Scientist: The target is the FDX-ACB domain of the phenylalanine--tRNA ligase beta subunit from Burkholderia mallei: SKFPPVRRDIAVVVDQKVEVQALFDEMKKALADDACKFVQRVALFDEFRAKSNTSGGLSAHEKSLAFRVTLQDAAGTLQDETVDQAIQTLVDRMARVYGARLR

The starting nanobody, numbered sequentially along its chain, is: QVQLQESGGGLVQPGGSLRLSCAASGFTISRYLMNWVRQAPGEGREWVSSIRVFYGQIYYADSVKGRFTIARDNVKNTLYLLMDSLKSDDTAVYYCARGDLYSNVFDGNYQSWGQGTQVTVSS

This is the structural model for those sequences.
């Protein structure tokens, strides 16, 4: 494509009992939403697990998962509002299904 | 043009209070991760507090919990840091910084910075 891709990293916090693959699979299902039509790739690239009371905004029973989202519109430059809506859709789905919150 | 302008710093005695302000223009603070970061002389930058207005999330460094309060006025598009029970190790230049709404608070990567305002706590 002649238009550059846009990349956004998101980190969410979930209970340590949440299966990483299940959360990842749920995020990929959310790509069917029209708001996510320009999302080209979602990749999990980091997992941080709290083992006890810890700094970094996690309690002992929580873990953090980081996803890289790549968006591209072959027909034009993506507007910030379009990117934000896609990311909000992904984040809100993870919140609804797994109780995730942004880190 | 994105701009952040801090004010409200000054000289204060230990145990005193100050309110810092950060006037933002060129963007709406409720749509971003907004941050306070400080730098003492000869030191690296230290994260202090963050707010995601859109998600109702507020964060504090352990060193300031219970003493500092982050706040905002969406109508004035202004971020605040209310500092109580000030100590000498709070002496620093305090910066307002904008991050992407979805950034991990603890990564410390910011898109835009203000000029900073000096806070000096001395007896």
């Amino acid at each position: 494509s002649k238009f550059p891709p846009v990349r956004r990293d998101i980190a969410v916090v979930v209970d340590q009992k949440v299966e990483v693959q299940a959360l990842f699979d749920e995020m990929k299902k959310a790509l069917a939403d029209d708001a996510c039509k320009f999302v080209q790739r979602v990749a999990l690239f980091d997992e941080f697990r709290a083992k006890s009371n810890t700094s970094g905004g996690l309690s002992a029973h929580e873990k953090s998962l980081a996803f890289r989202v790549t968006l591209q519109d072959a027909a034009g430059t993506l507007q910030d509002e379009t990117v934000d809506q896609a990311i909000q859709t992904l984040v809100d789905r993870m919140a609804r299904v797994y109780g995730a919150r942004l880190r | 043009q994105v701009q952040l302008q801090e004010s409200g710093g000054g000289l204060v005695q230990p145990g005193g209070s100050l309110r810092l302000s950060c006037a933002a223009s060129g963007f709406t603070i409720s749509r971003y991760l907004m941050n306070w970061v400080r730098q003492a002389p000869g030191e690296g930058r230290e994260w202090v507090s963050s707010i995601r207005v859109f998600y109702g999330q507020i964060y504090y460094a352990d060193s300031v919990k219970g003493r500092f309060t982050i706040a905002r006025d969406n109508v004035k598009n202004t971020l605040y840091l209310l500092m109580d029970s000030l100590k000498s190790d709070d002496t620093a230049v305090y910066y307002c910084a904008r991050g992407d709404l979805y950034s991990n608070v603890f990564d410390g990567n910011y898109q835009s910075w203000g000029q900073g305002t000096q806070v000096t706590v001395s007896s």

How does it sit?

Colleague: All structures and binding outcomes here are computed predictions, not measurements. The binder gathers around the target's last residues, Leu102 and Arg103, whose backbone forms hydrogen bonds with CDR2's Arg52, Gln57 and Tyr59 and CDR3's Val105. Binder Tyr102 and Phe54 lean on the target helix around Gln88, while binder Phe106 covers target Gly56, Gly57 and Arg103.

Scientist: In the model, do Y102V and N104Q tighten or loosen the complex?

Colleague: They loosen it greatly, leaving no reliable pose. Binder Tyr102 normally contacts target Ile87, Gln88, Val91 and Leu102, and binder Asn104 meets target Ala11 and Arg103. Valine may be too short for that largely hydrophobic patch, though either replacement could be responsible.

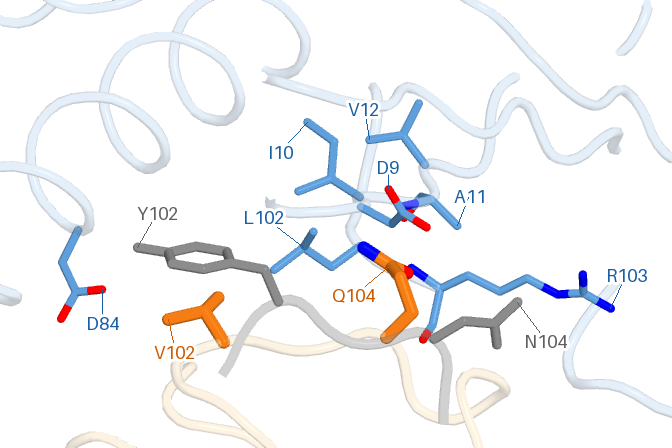
Y102V and N104Q are overlaid on the parent pose, with old side chains gray, new ones orange and target residues, including Ala11 and Leu102, blue. These views use one predicted model apiece and draw its polar contacts as dashes; some don't hold up in repeat predictions, and the text doesn't count them.

Scientist: If F54Y and D100S were the only differences from the parent sequence, would binding remain the same?

Colleague: Yes, predicted binding is about the same, so neither is kept. Binder Tyr54 adds hydrogen bonds to target Gln88 and Asp92, while Ser100 drops a marginal contact with target Arg8. Lost packing on target Val91 and Arg103 may offset the gains.

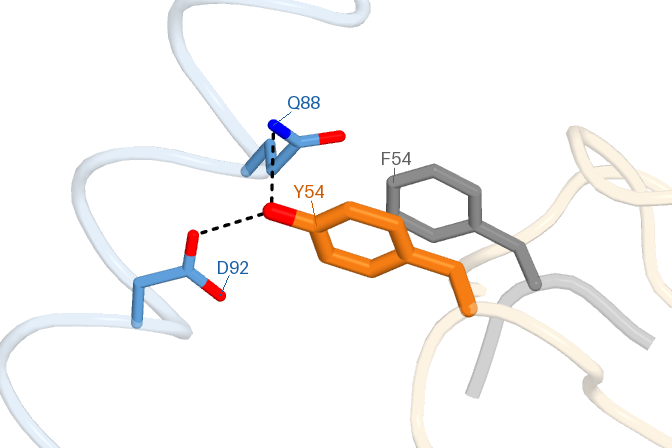
F54Y is shown with target Gln88 and Asp92.

Scientist: What happens to binding in the F106R mutant?

Colleague: It is predicted to go down. Arginine only grazes target Ser55 and Gly56, where the ring covers both glycines and Arg103. That exposed backbone probably suits a hydrophobic partner better than a charged one.

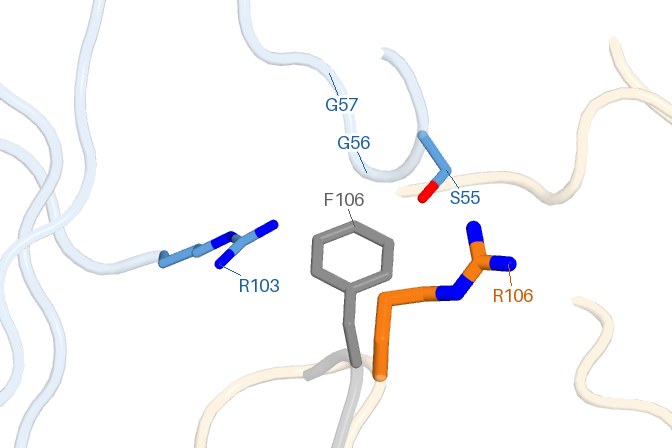
F106R is shown with target Ser55, Gly56, Gly57 and Arg103.

Scientist: Could F54R with Q57T cost the binder some grip?

Colleague: Yes, the modelled grip loosens sharply, and placement becomes uncertain. Threonine may be too short to keep binder Gln57's backbone bond with target Leu102, but the ring against target Gln88 is also gone.

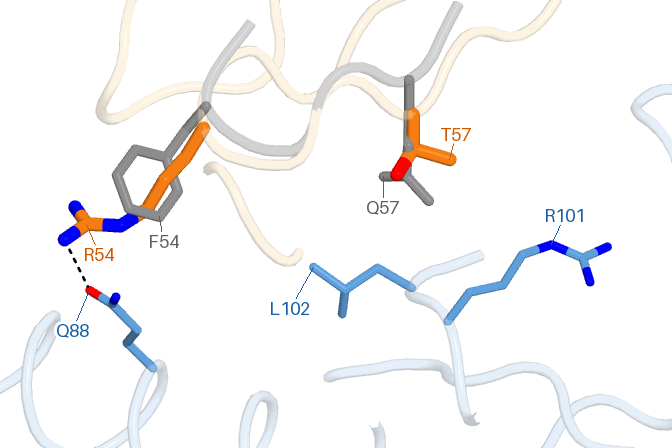
F54R and Q57T are shown with target Gln88, Arg101 and Leu102.

Scientist: True or false: Y102F with F106L would boost affinity.

Colleague: False; predicted affinity stays about level, and the parent sequence stands. Binder Phe102 keeps a ring on the target helix. Leu106 only brushes target Arg103, and binder Gln57 loses its backbone bond; the contacts don't explain why this costs so little.

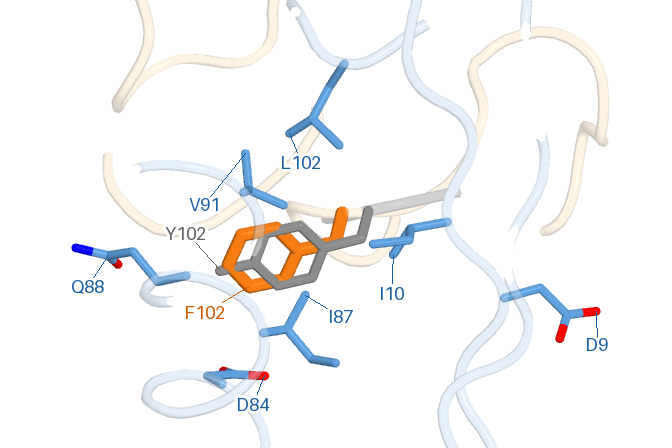
Y102F is shown with target Asp84, Ile87, Gln88 and Leu102.

Scientist: Do Y55D, Y59D, L101W and Y102F tighten or loosen the modelled complex?

Colleague: They loosen it severely, with no dependable arrangement. Binder Tyr55 and Tyr59 normally lie against target Leu102 and Arg103, which short, charged aspartates would probably cover poorly. Bulky tryptophan could also contribute.

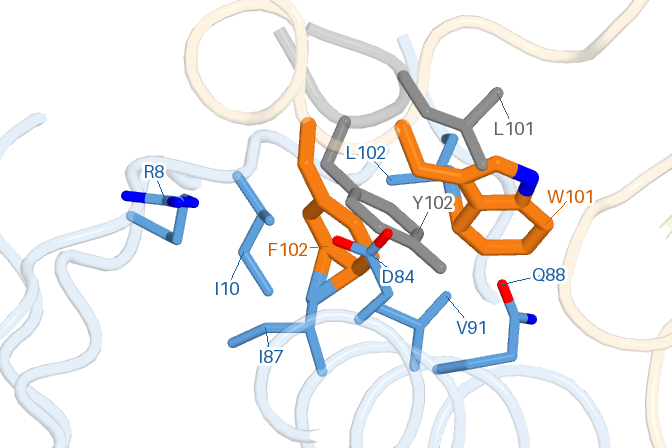
Y102F and L101W are shown with target Arg8, Gln88 and Leu102.

Scientist: With F106Q alone, would binding remain the same?

Colleague: No, computed binding falls steeply, and no convincing pose emerges. Polar glutamine replaces the ring over the target's glycines, again suggesting a need for hydrophobic character.

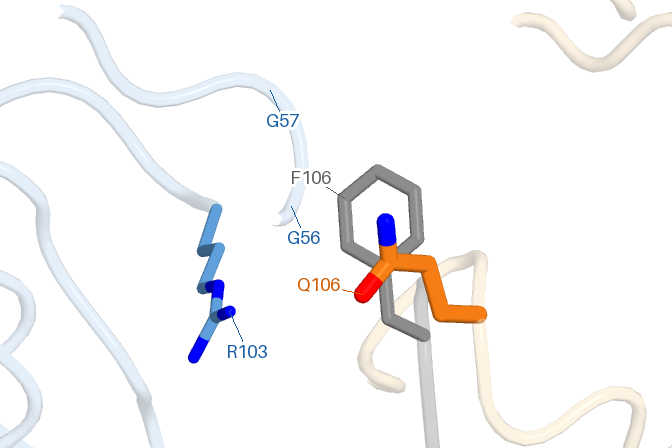
F106Q is shown with target Gly56, Gly57 and Arg103.

Scientist: What happens with Y59L and F106W?

Colleague: Predicted binding drops heavily, leaving the pose unresolved. Leucine cannot make binder Tyr59's hydrogen bond to target Leu102, and tryptophan may crowd the target's glycine loop. Their effects can't be separated.

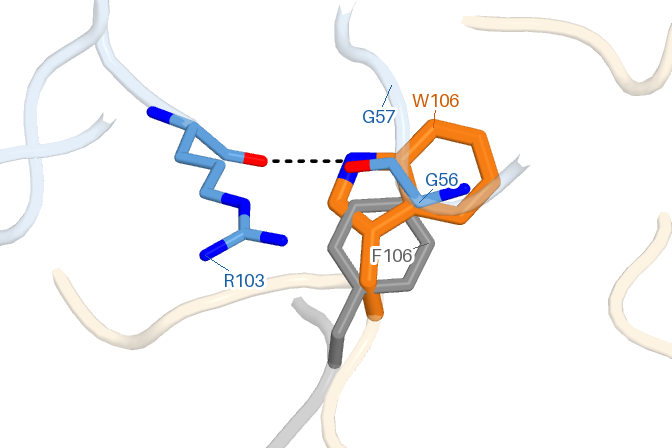
F106W is shown with target Gly56, Gly57 and Arg103.

Scientist: Could D100R cost some grip?

Colleague: No, the modelled grip tightens, and this becomes the parent sequence. Aspartate hardly reaches target Arg8; arginine rests against it and forms salt bridges with target Asp80 and Asp84, apparently outweighing the like-charge repulsion. Binder Tyr102 also gains hydrogen bonds to target Arg8 and Asp84, while binder Phe54 leaves the helix.

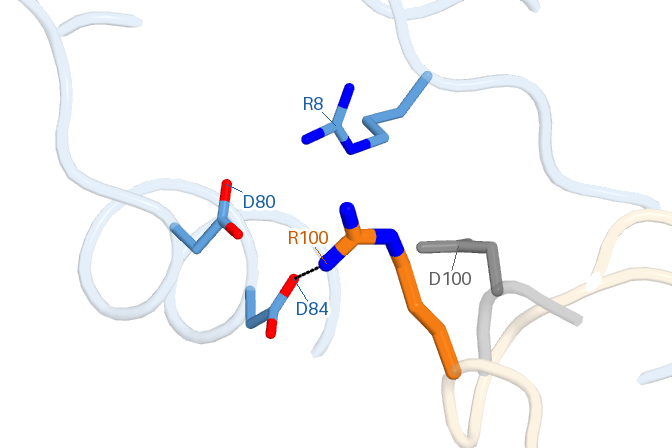
D100R is shown with target Arg8, Asp80 and Asp84.

Scientist: True or false: L101R would boost affinity.

Colleague: False; predicted affinity goes down. Binder Leu101 skims target Gln88 and Leu102, whereas arginine hydrogen-bonds to that glutamine. The contacts don't account for the decline.

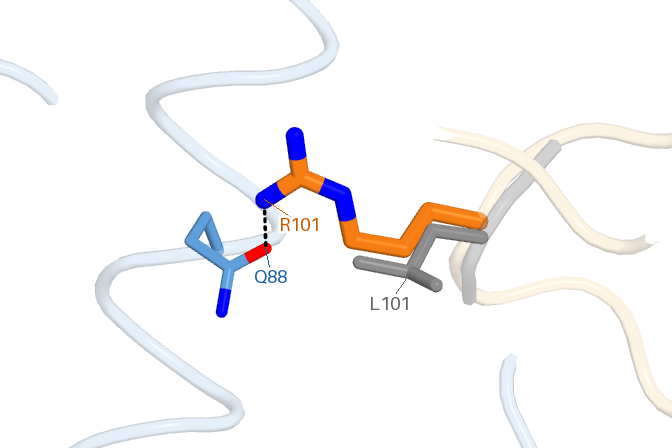
L101R is shown with target Gln88.

Scientist: In the model, do R100L and N104P tighten or loosen the complex?

Colleague: They loosen it. Leucine still meets target Arg8 but cannot form the salt bridges, and proline keeps target Ala11 but loses Arg103. Either loss could matter, as could the hydrogen bonds that binder Gln57 and Tyr102 give up.

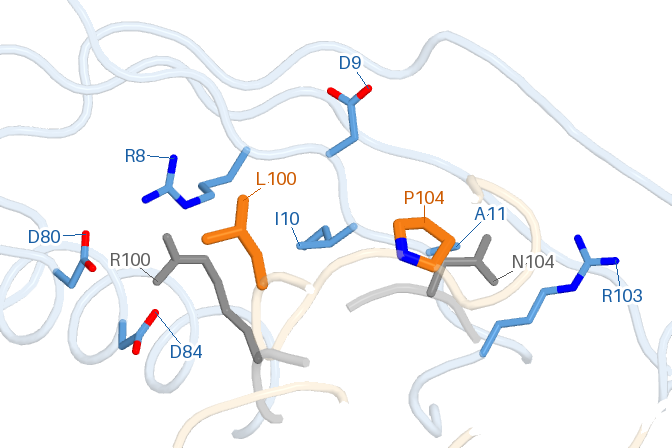
R100L and N104P are shown with target Arg8, Ala11, Asp80, Asp84 and Arg103.

Scientist: If S30T, Y32S, F54P and F106Y were the only differences, would binding remain the same?

Colleague: No, predicted binding increases, and all four carry forward. Only binder position 106 touches the target steadily, its tyrosine covering target Gly57 as well as Gly56 and Arg103. Binder Arg31 gains a salt bridge to target Glu81, while binder Arg100 loses its bridge to target Asp84. No single replacement can take the credit.

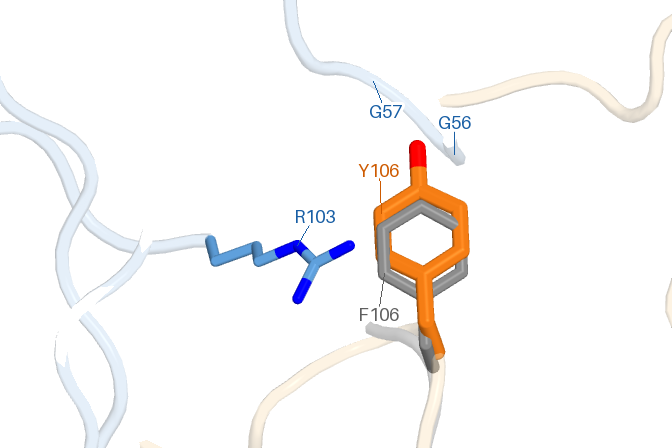
F106Y is shown with target Gly56, Gly57 and Arg103.

Scientist: What happens with I58T, S103A, N104T and V105P?

Colleague: Binding is expected to fall sharply, with no trustworthy pose. Binder Val105 pairs backbone to backbone with target Arg103. Proline, rigid and lacking an amide hydrogen, could disrupt that pairing, though the other replacements may contribute.

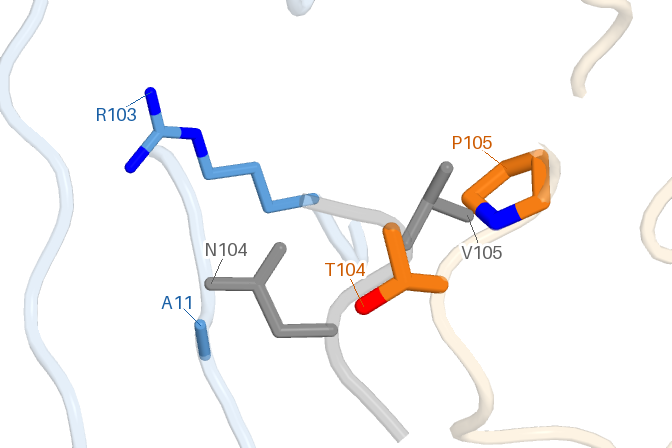
N104T and V105P are shown with target Ala11 and Arg103.

Scientist: Could T28S with L101R cost some grip?

Colleague: No, the computed grip tightens, and both join the parent sequence. Binder Ser28 stays off the interface, while Arg101 reaches target Asp84, unlike the leucine. Binder Tyr55 gains packing on target Val91 and hydrogen bonds to Gln88 and the Asp92 backbone, although the bridge to target Glu81 goes. Since L101R alone hurts in the earlier background, the difference presumably lies with T28S or the intervening replacements.

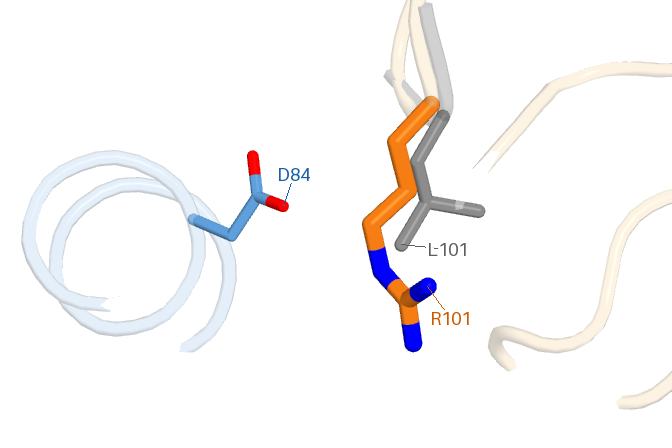
L101R is shown with target Asp84.

Scientist: True or false: R31K with Y106F would boost affinity.

Colleague: False; predicted affinity falls a long way. Binder Arg31 now bridges to target Asp84, and lysine loses that contact despite its matching charge. Binder Tyr55 also loses its new helix contacts. Phenylalanine preserves the packing at 106, which points toward R31K without proving it.

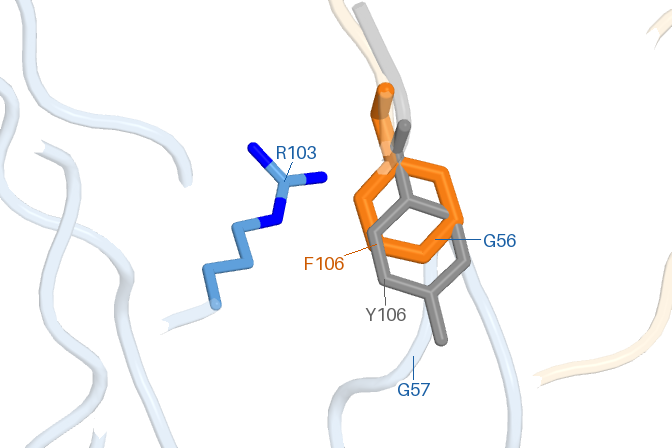
Y106F is shown with target Gly56, Gly57 and Arg103.

Scientist: Do R31Q, Y55T, R100L and Y102L tighten or loosen the modelled complex?

Colleague: They loosen it drastically, and the binder finds no clear seat. Two positive charges near the target's acidic helix go, along with two rings lying on it, probably weakening attraction and packing together.

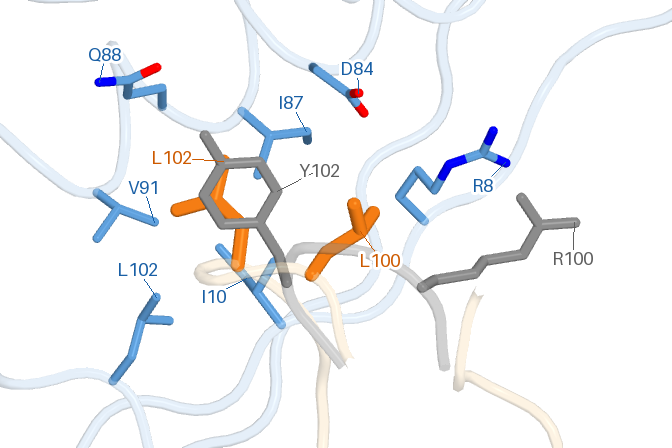
Y102L and R100L are shown with target Arg8, Asp84, Ile87 and Gln88.

Scientist: With only I58T, would binding remain the same?

Colleague: No, predicted binding decreases. Neither side chain holds a target contact, yet neighbouring binder Tyr55 and Gln57 lose packing on target Leu102, and the bond to target Asp92's backbone disappears. Isoleucine may help hold CDR2 in shape.

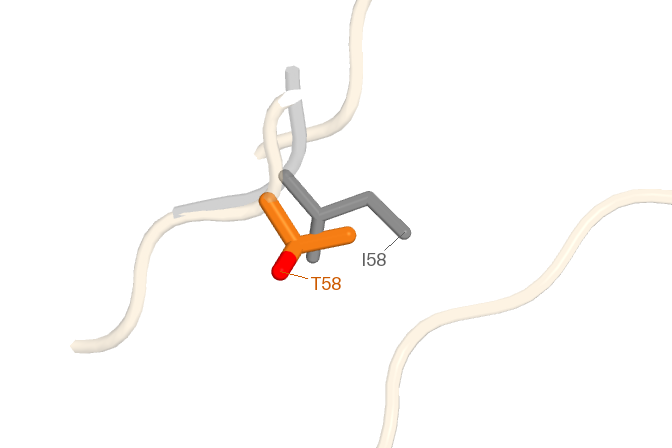
I58T is shown with no target residue close enough to draw.

Scientist: What happens with R100P, R101L, V105H and Y106R?

Colleague: Computed binding drops greatly, with no reliable placement. The original side chains meet target Arg8, Asp84, Arg103 and the glycine loop. Arginine at binder position 106 is already suspect, but any of these could contribute.

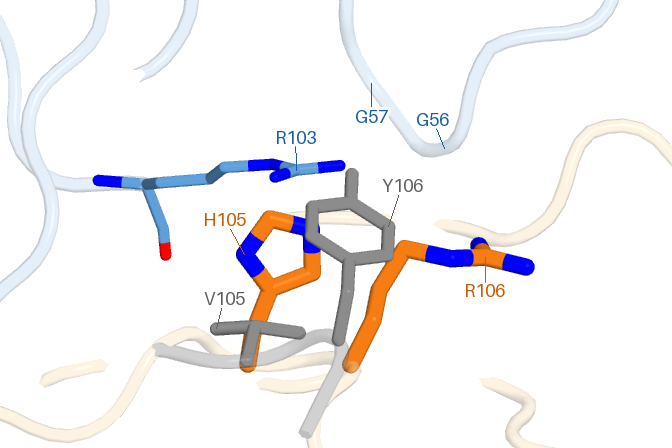
Y106R and V105H are overlaid on the parent pose beside target Gly56, Gly57 and Arg103.

Scientist: Could R52W with R100Q cost some grip?

Colleague: Yes, the predicted grip loosens greatly, and the pose is uncertain. Tryptophan may not reproduce binder Arg52's fit against target Leu102 or its bond to the Arg103 backbone. Glutamine also removes a charge near the acidic helix, so the cause is unresolved.

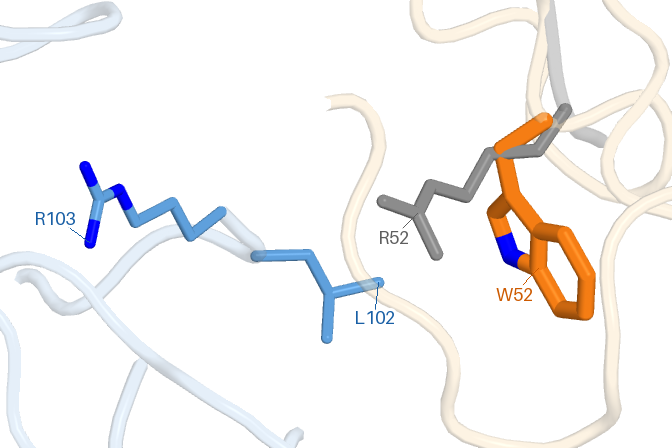
R52W is overlaid on the parent pose beside target Leu102 and Arg103.

Scientist: Which design comes out best?

Colleague: The one carrying T28S, S30T, Y32S, F54P, D100R, L101R and F106Y, predicted to bind far better than the start, with a confidently modelled interface: QVQLQESGGGLVQPGGSLRLSCAASGFSITRSLMNWVRQAPGEGREWVSSIRVPYGQIYYADSVKGRFTIARDNVKNTLYLLMDSLKSDDTAVYYCARGRRYSNVYDGNYQSWGQGTQVTVSS

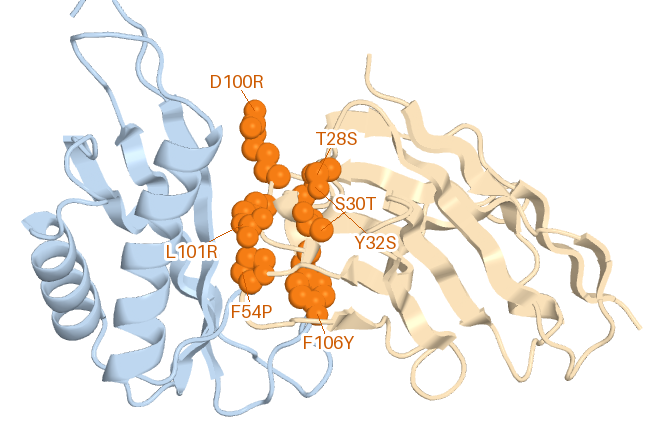
The whole final complex shows the target pale blue, the binder pale orange and side chains differing from the start as orange spheres.

Scientist: So what does this target want from a binder?

Colleague: The predictions favor holding the backbone of target Leu102 and Arg103 through hydrogen bonds from binder Arg52, Gln57, Tyr59 and the Val105 backbone, with Asn104 packed alongside. They favor aromatic rings at binder positions 55 and 102 against the helix, and at 106 over the glycine loop, although leucine there is tolerated alongside Y102F.

Near the helix's acidic end, they favor binder arginines at 31, 100 and 101. Only Arg100 shows a benefit in isolation, and its salt bridges don't persist in the final model; Arg101 appears to depend on context.

They argue against arginine or glutamine at binder position 106, and against threonine for Ile58, even though it makes no steady target contact. Less certainly, because those replacements come in groups, they discourage lysine at 31, proline at 105, tryptophan at 52, and stripping the rings from 55, 59 or 102.